# Shaping a minibinder against a BFN domain-containing protein

The starting design is a 66-residue minibinder with three helices, and the prediction finds no reliable way to seat it on its target. That target is a BFN domain-containing protein from Marinitoga, possibly represented here by a single domain.

Target sequence: MFKKVDVITMGLDKVSNSPVIFLRIENTNIGIPIWIGACEATYLALSINEQKTPRPLTHDLFLKFLENEGYTVERVEIINMEKDIYYANIVFEKDGDELIYDSRPSDAIIMAVKTRVPIYIKDSIIIENGIDISFIPIGERDDEETDEEREKRKEFKEFIENFDIDMIKKHFFDEGKKEDGD

Starting design: SNSISYMTELFALMGLTMIAGDQGDQEKAEEYIREIGKVLLENADSEEEAQEIFEYFMKQLLDYFQ

Predicted structure:
């Protein structure tokens, strides 16, 4: 049996320094955490925010090809977990026939977000891996702040406001070469 | 109404920074980096957390552009 996901949000696991996505089970406070790479997190976040990119990303190109060939994405399913690895299917449809392809969870979720189709998770995964995600903040701050904390916040704000791009310029400015990948 | 984690916004801003940098648009890249800092100042639980997360994103950007 499968359960539908109704919210996708992201966090950062400070221990592993890895991005994590949380898939909230519909009408519950239960979420499934999935650790992904920084590149996949970036692509997913761009897709969630519906950001236009100057060049098509790989998923955009793949979707365009599928549409031209008469395929549509129907749904995504998170079907199994073995030794902390999640397995996913992307379910395509053409002329009433289903086509089921194995996929990394990150790619499947990106495809589902871009095409606005449902994401389902198998009940066995929820039972074994579901966590209470009501602790995920809604943007409220802790209102109790010490004088030391207030001073540190002021210092960090000054750092951000005075951020010098010299470090970034030196890395973007890879001088010693005339041309590169323009 | 649903709430969206500010971490999703930060990863999107990092993506926009990478795109701007690949296009040679350093002014836009700087603006996105400053927005990362602003989002952190508004949302993180503490200055120490905000600094740690900011350094995480700066490291990812430096690695991307090396």
């Amino acid at each position: 049996m499968f359960k539908k996901v109704d919210v996708i949000t992201m966090g950062l696991d400070k221990v592993s320094n890895s991005p994590v996505i949380f898939l909230r089970i519909e009408n519950t406070n239960i979420g499934i955490p999935i650790w992904i790479g920084a590149c996949e997190a970036t692509y997913l976040a761009l897709s969630i925010n519906e950001q236009k990119t100057p060049r098509p990303l790989t998923h955009d190109l793949f979707l365009k090809f599928l549409e031209n060939e008469g395929y549509t994405v129907e749904r995504v399913e998170i079907i199994n977990m073995e030794k902390d690895i999640y397995y996913a299917n992307i379910v395509f449809e053409k002329d009433g026939d289903e086509l089921i392809y194995d996929s990394r969870p990150s790619d499947a979720i990106i495809m589902a977000v871009k095409t606005r189709v449902p994401i389902y998770i198998k009940d066995s995964i929820i039972i074994e891996n579901g966590i209470d995600i009501s602790f995920i903040p809604i943007g409220e701050r802790d209102d109790e702040e010490t004088d030391e904390e207030r001073e540190k916040r002021k210092e960090f704000k000054e750092f951000i406001e005075n951020f010098d791009i010299d470090m970034i310029k030196k890395h973007f400015f890879d001088e010693g070469k005339k041309e590169d990948g323009d | 109404s649903n709430s969206i984690s500010y971490m999703t916004e930060l990863f999107a801003l990092m993506g926009l920074t990478m795109i701007a940098g690949d296009q040679g648009d350093q002014e836009k890249a700087e603006e996105y980096i400053r927005e990362i800092g602003k989002v952190l100042l508004e949302n993180a639980d503490s200055e120490e957390e905000a600094q740690e997360i900011f350094e995480y994103f700066m490291k990812q950007l430096l690695d991307y552009f090396q």

Every structure and outcome here reflects a model's prediction of the interface, and none comes from an experiment. Each mutant is made from the best design so far, called the parent sequence, and is compared with it. All edits are in the binder.

## 1. I19V

Computed binding goes down with I19V. Valine keeps the branched, hydrophobic character of this helix 1 position but is one carbon shorter. Lost reach could matter, although neither version has a dependable pose to show it. The parent sequence stays.

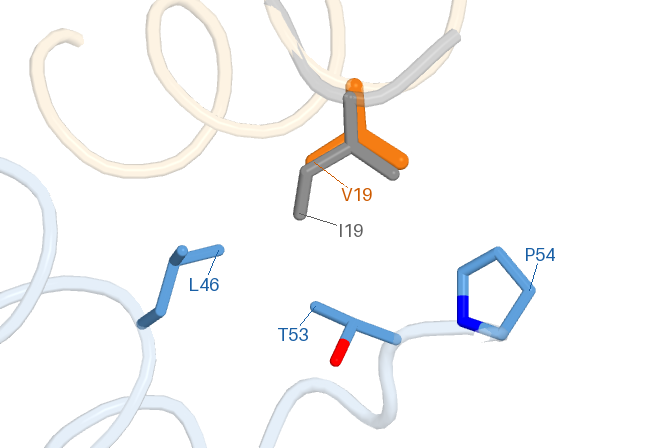
I19V near target L46, T53 and P54, with the old side chain in gray, the new one in orange and target residues in blue. Each close-up shows one of several predicted models, with close polar atoms joined by dashes; the text goes by what most predictions agree on, which may be fewer bonds.

## 2. A44E+E52K+F54L

The mutant A44E+E52K+F54L comes out about level in the prediction. Unlike the parent sequence, it shows identifiable contacts: binder L54 in helix 3 rests against target F159 and F163, and binder E44, in a loop, grazes target F156. The reversed charge at binder position 52 finds no lasting partner. Leucine is a reasonable match for aromatic rings, but the set brings no net gain and is dropped.

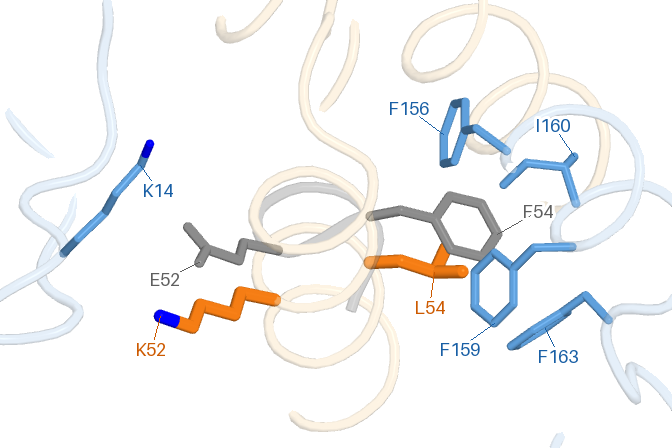
F54L and E52K, shown with target K14, F156, F159, I160 and F163.

## 3. L41K+N43G

L41K+N43G leaves computed binding essentially unchanged. Toward the end of helix 2, a hydrophobic side chain becomes positively charged and an amide gives way to flexible glycine. The binder's placement remains uncertain, and neither edit is kept.

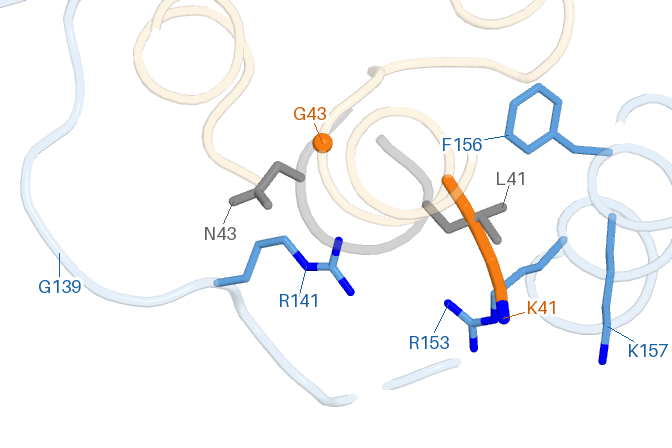
L41K and N43G, shown with target R141, R153, F156 and K157.

## 4. I19Y+F54W+F65A

Together, I19Y+F54W+F65A are expected to hurt. They put a phenol ring in helix 1, enlarge one aromatic side chain in helix 3 and remove another. With no trustworthy pose before or after, the loss cannot be assigned to any one edit, and all are discarded.

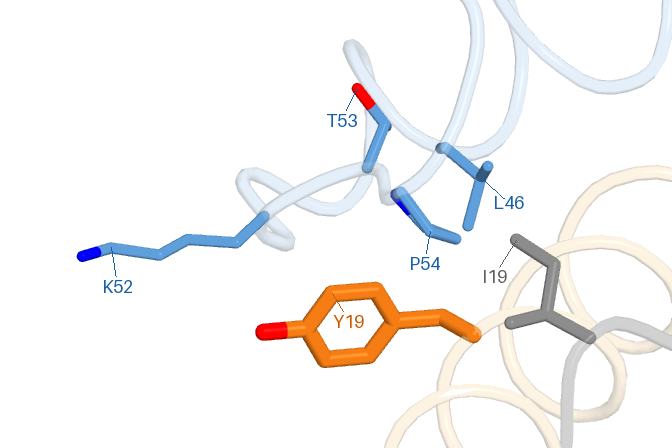
I19Y beside target L46, K52, T53 and P54.

## 5. F65Y

By the score, F65Y is roughly equal to the parent sequence. The edit adds a hydroxyl to a ring near the end of helix 3, a modest chemical change that leaves the binding mode unresolved. Phenylalanine is retained.

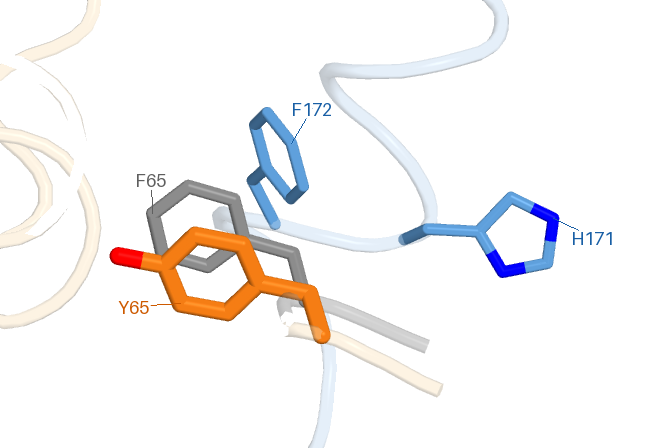
F65Y with target H171 and F172.

## 6. L16F+L41Y

L16F+L41Y comes out behind in the prediction. Leucines in helices 1 and 2 become larger, flatter aromatic residues. These may be harder to accommodate, but there are no reliable contacts to test that idea against. Both leucines stay.

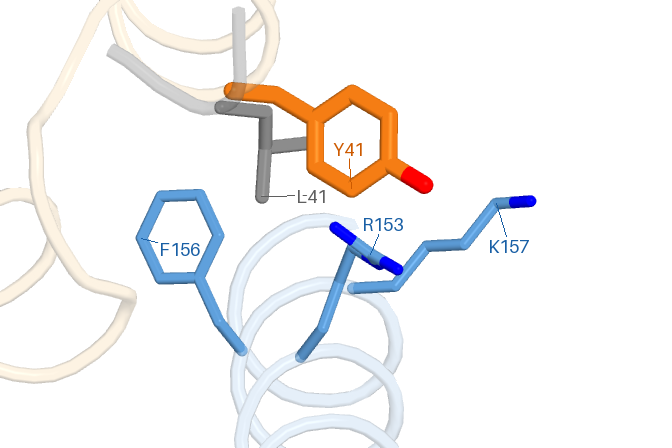
L41Y near target R153, F156 and K157.

## 7. N2G+T8D+L16Y

With N2G+T8D+L16Y, computed binding goes down. The N-terminal loop gains flexibility, while helix 1 gains a negative charge and an aromatic ring. An aromatic residue at binder position 16 again accompanies a loss, though the other edits and the unsettled pose prevent a firm attribution. The mutant is set aside.

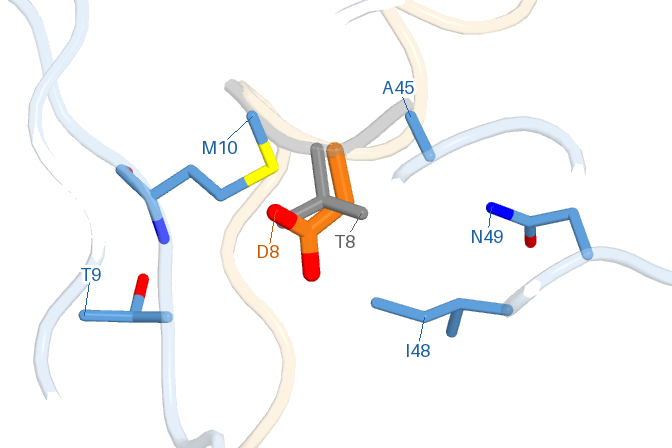
T8D with target T9, M10, A45, I48 and N49.

## 8. F11H+G21I

The pair F11H+G21I is inferior by the score and is not kept. Within helix 1, a hydrophobic ring becomes smaller and more polar, and a glycine acquires a bulky side chain. Either could disturb packing, but neither design docks clearly enough to tell.

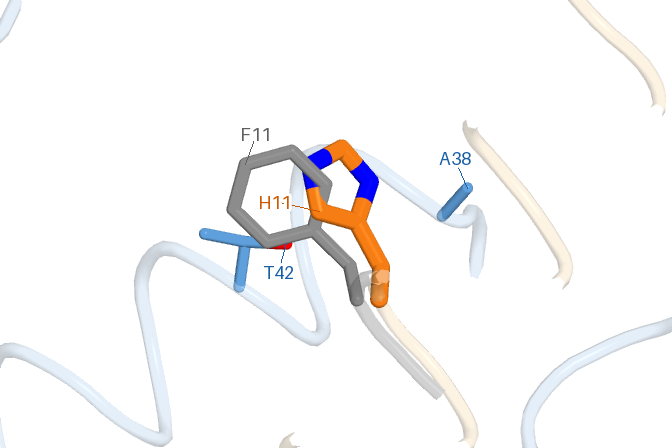
F11H near target A38 and T42, with the old binder laid onto the new pose.

## 9. E52V

E52V is expected to make little difference. It replaces an acidic side chain in helix 3 with a small hydrophobic one, and the binder still lacks a defined position. The charge seems dispensable in this background, but the parent sequence stands.

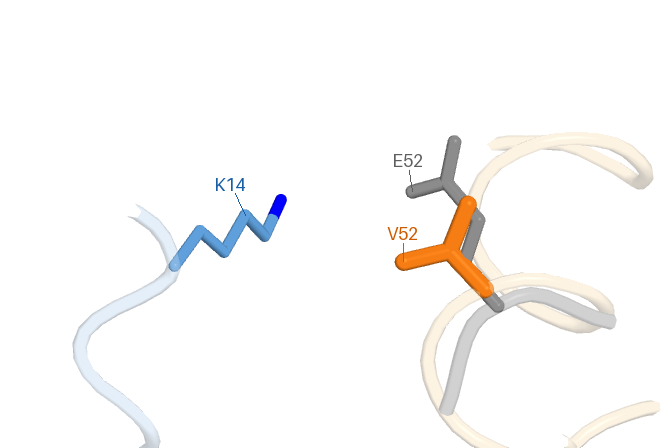
E52V alongside target K14.

## 10. G15L

G15L falls behind the parent sequence in the prediction. Leucine usually favors a helix more than glycine does, so the loss may mean that this helix 1 site has little room for a side chain. No dependable contacts confirm this. Glycine remains.

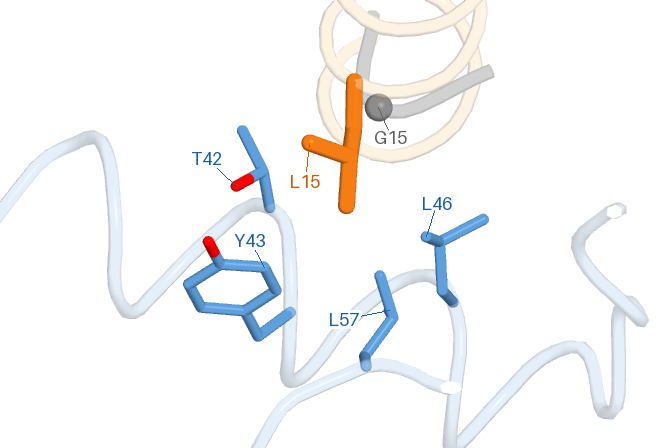
G15L with target T42, Y43, L46 and L57.

## 11. L41M+E49L

Computed binding holds about steady with L41M+E49L. The first edit keeps a helix 2 position hydrophobic, and the second removes a charge from helix 3. The pose is no better defined, and the pair is not adopted.

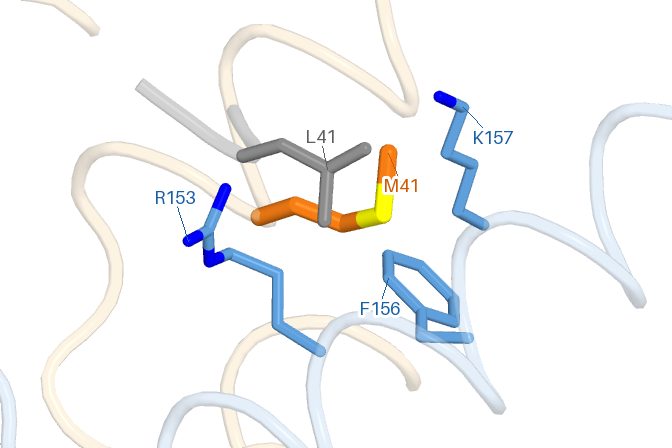
L41M beside target R153, F156 and K157.

## 12. G15E+F65L

G15E+F65L is expected to hurt, so it too is discarded. Glutamate adds bulk and charge to helix 1, while leucine replaces the ring near the end of helix 3. Both replacements of binder G15 fit a preference for a small residue, although the second edit and the lack of a firm pose weaken that inference here.

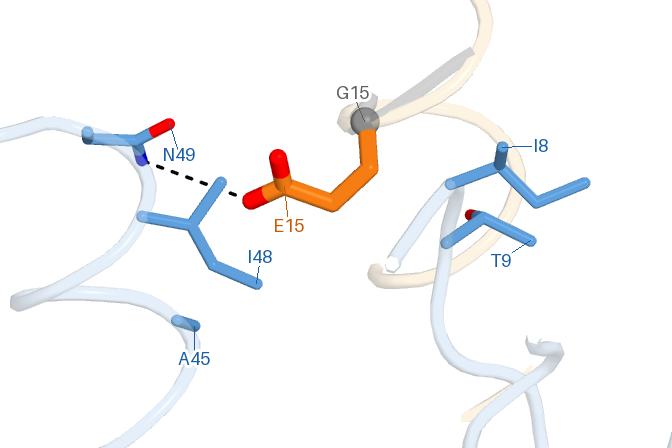
G15E with target I8, T9, A45, I48 and N49, the old binder superimposed on the new pose.

## 13. E49K+E52D

By the score, E49K+E52D is inferior. One acidic side chain in helix 3 becomes basic and another is shortened. Altered electrostatics is a possible cause, but no reliable contacts explain the result. The starting design is still the parent sequence.

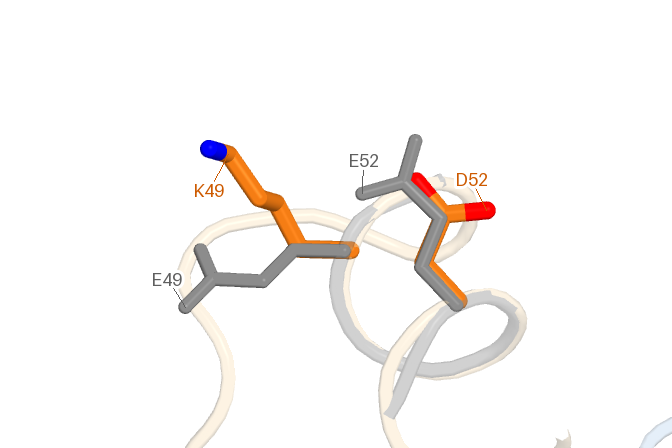
E49K and E52D, with the old binder laid onto the new pose and no target residue near enough to draw.

## 14. S5N+A12D

Computed binding goes up sharply with S5N+A12D. Where the parent sequence has no settled placement, the mutant makes specific polar contacts. Binder N5, in the N-terminal loop, hydrogen-bonds to target T9. Binder D12, in helix 1, lies against target N49 and Q51 and hydrogen-bonds to both.

A carboxylate can accept hydrogen bonds from amide groups, which alanine's methyl cannot do. Such directional bonds plausibly help fix the helix in place, though this mutant does not separate the contributions of its edits. Both are carried into the new parent sequence.

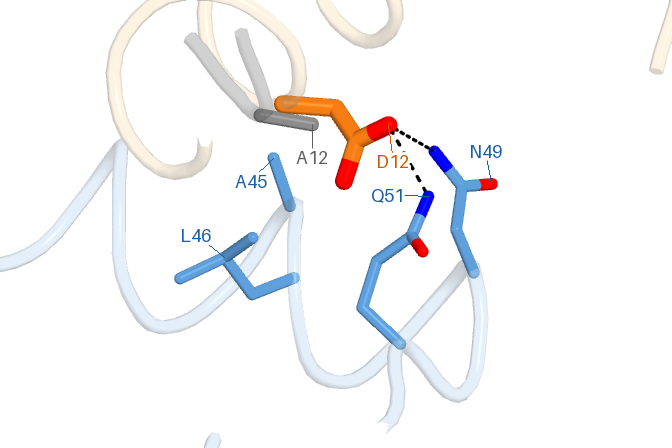
A12D with target A45, L46, N49 and Q51.

## 15. Q51R

Q51R comes out ahead in the prediction. The binder's glutamine in helix 3 only brushes target F156, whereas arginine packs against it. A long side chain ending in a flat, positive group suits an aromatic ring, which may explain part of the gain.

Contacts also appear elsewhere. Binder R34 meets target F163, binder M58 meets target F172, and the backbone of binder A44 hydrogen-bonds to target R141. The benefit may therefore be spread across the interface. Q51R joins the parent sequence.

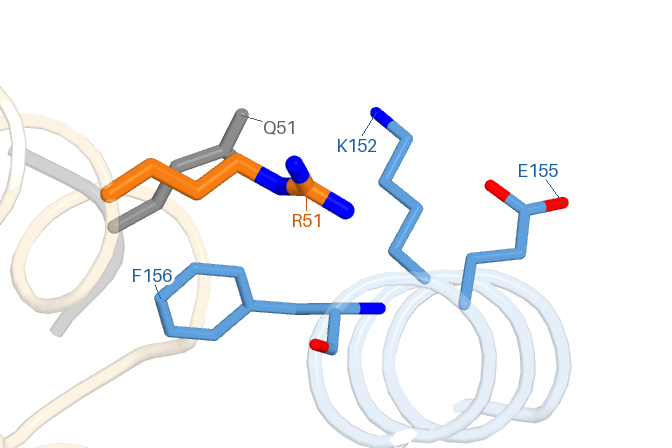
Q51R near target K152, E155 and F156.

## 16. D12M

D12M is far inferior by the score. The aspartate's hydrogen bonds to target N49 and Q51 disappear, along with its packing against target A45. The binder shifts, and methionine lies instead among target L12, P19, A38, A41 and T42. Other helix 1 contacts are lost as well: binder M7 with target L12, binder F11 with target T42, and binder L16 with target Q51.

Methionine thus finds largely hydrophobic surroundings, apparently at the expense of its neighbors. Because binder N5 is still present, the result supports a role for D12 itself in holding the helix in register. Aspartate is kept.

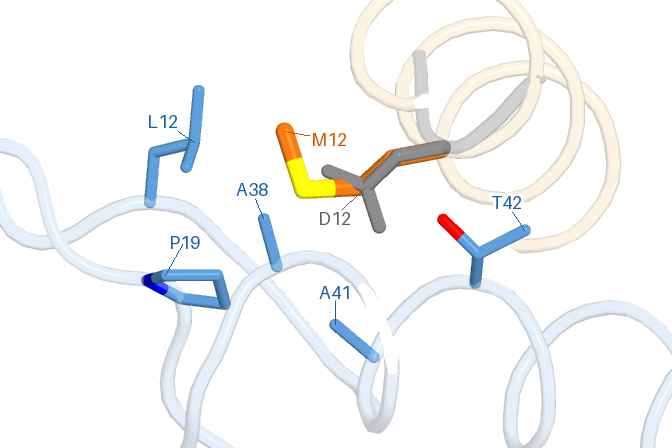
D12M with target L12, P19, A38, A41 and T42, the old binder overlaid on the new pose.

## 17. M7I+Q26L+D45F

The combination M7I+Q26L+D45F is expected to help. In helix 1, binder I7 keeps methionine's contacts with target M10 and G11 but loses target L12. In helix 2, binder L26 only skims target I165, against which the glutamine packs. In the loop after that helix, binder F45 rests on target E140, replacing the aspartate's marginal contact with target G139.

Removing a negative charge near an acidic target residue while adding a broad packing surface could be favorable. No edit is tested alone, however, so the gain belongs to the set, and all three are kept.

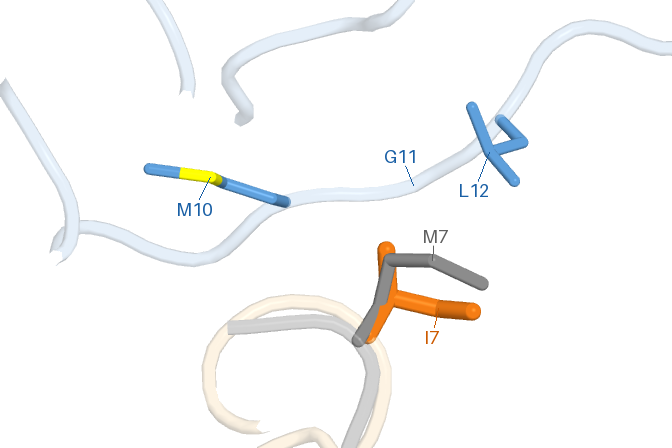
M7I beside target M10, G11 and L12.

## The final design and what the target favors

The best design is mutant 17, which carries S5N+M7I+A12D+Q26L+D45F+Q51R. It comes out far ahead of the starting design in the prediction, and its interface is modelled with confidence.

Final sequence: SNSINYITELFDLMGLTMIAGDQGDLEKAEEYIREIGKVLLENAFSEEEAREIFEYFMKQLLDYFQ

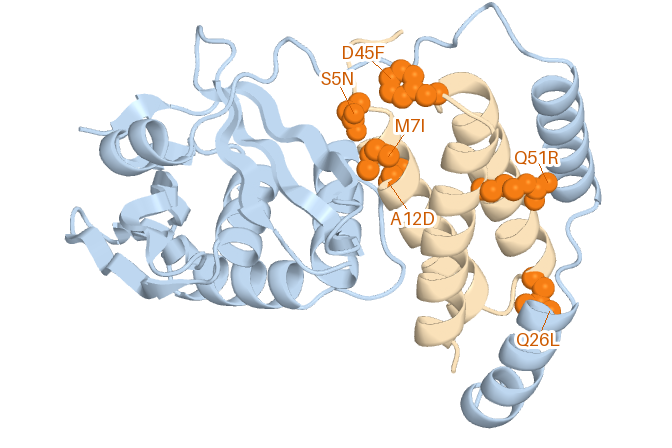
The whole final complex, with the target in pale blue, the binder in pale orange and side chains that differ from the start as orange spheres.

Along helix 1, the predictions favor a polar anchor flanked by hydrophobic side chains. The best-supported choice is aspartate at binder position 12, hydrogen-bonded to target N49 and Q51. Binder T8 adds a hydrogen bond to the backbone of target M10. Around them, binder I7 covers target M10 and G11, and binder F11 sits against target M10, P19, A41 and T42. Binder L16 and I19 share target L46, with I19 also reaching target T53 and P54.

The predictions also favor long or aromatic side chains against the target's phenylalanine-rich stretch. Binder L41, A50, R51 and F54 gather around target F156, and F54 extends to target F159, I160 and F163. Of these, only arginine at position 51 is supported by a single edit, and mutants with leucine at 54, or lysine or methionine at 41, are about level with the start. Elsewhere, binder I33 meets target F163, binder F45 meets target E140, binder I53 and Y56 cover target L12, and binder E49 forms a salt bridge with target K14.

The predictions argue most strongly against trading the aspartate at binder position 12 for hydrophobic methionine. They also disfavor shortening binder I19 to valine and enlarging binder G15 to leucine, though both results come from designs without a reliable pose. Aromatic residues at position 16, histidine at 11 and lysine at 49 are weaker warnings, since each appears only alongside other edits.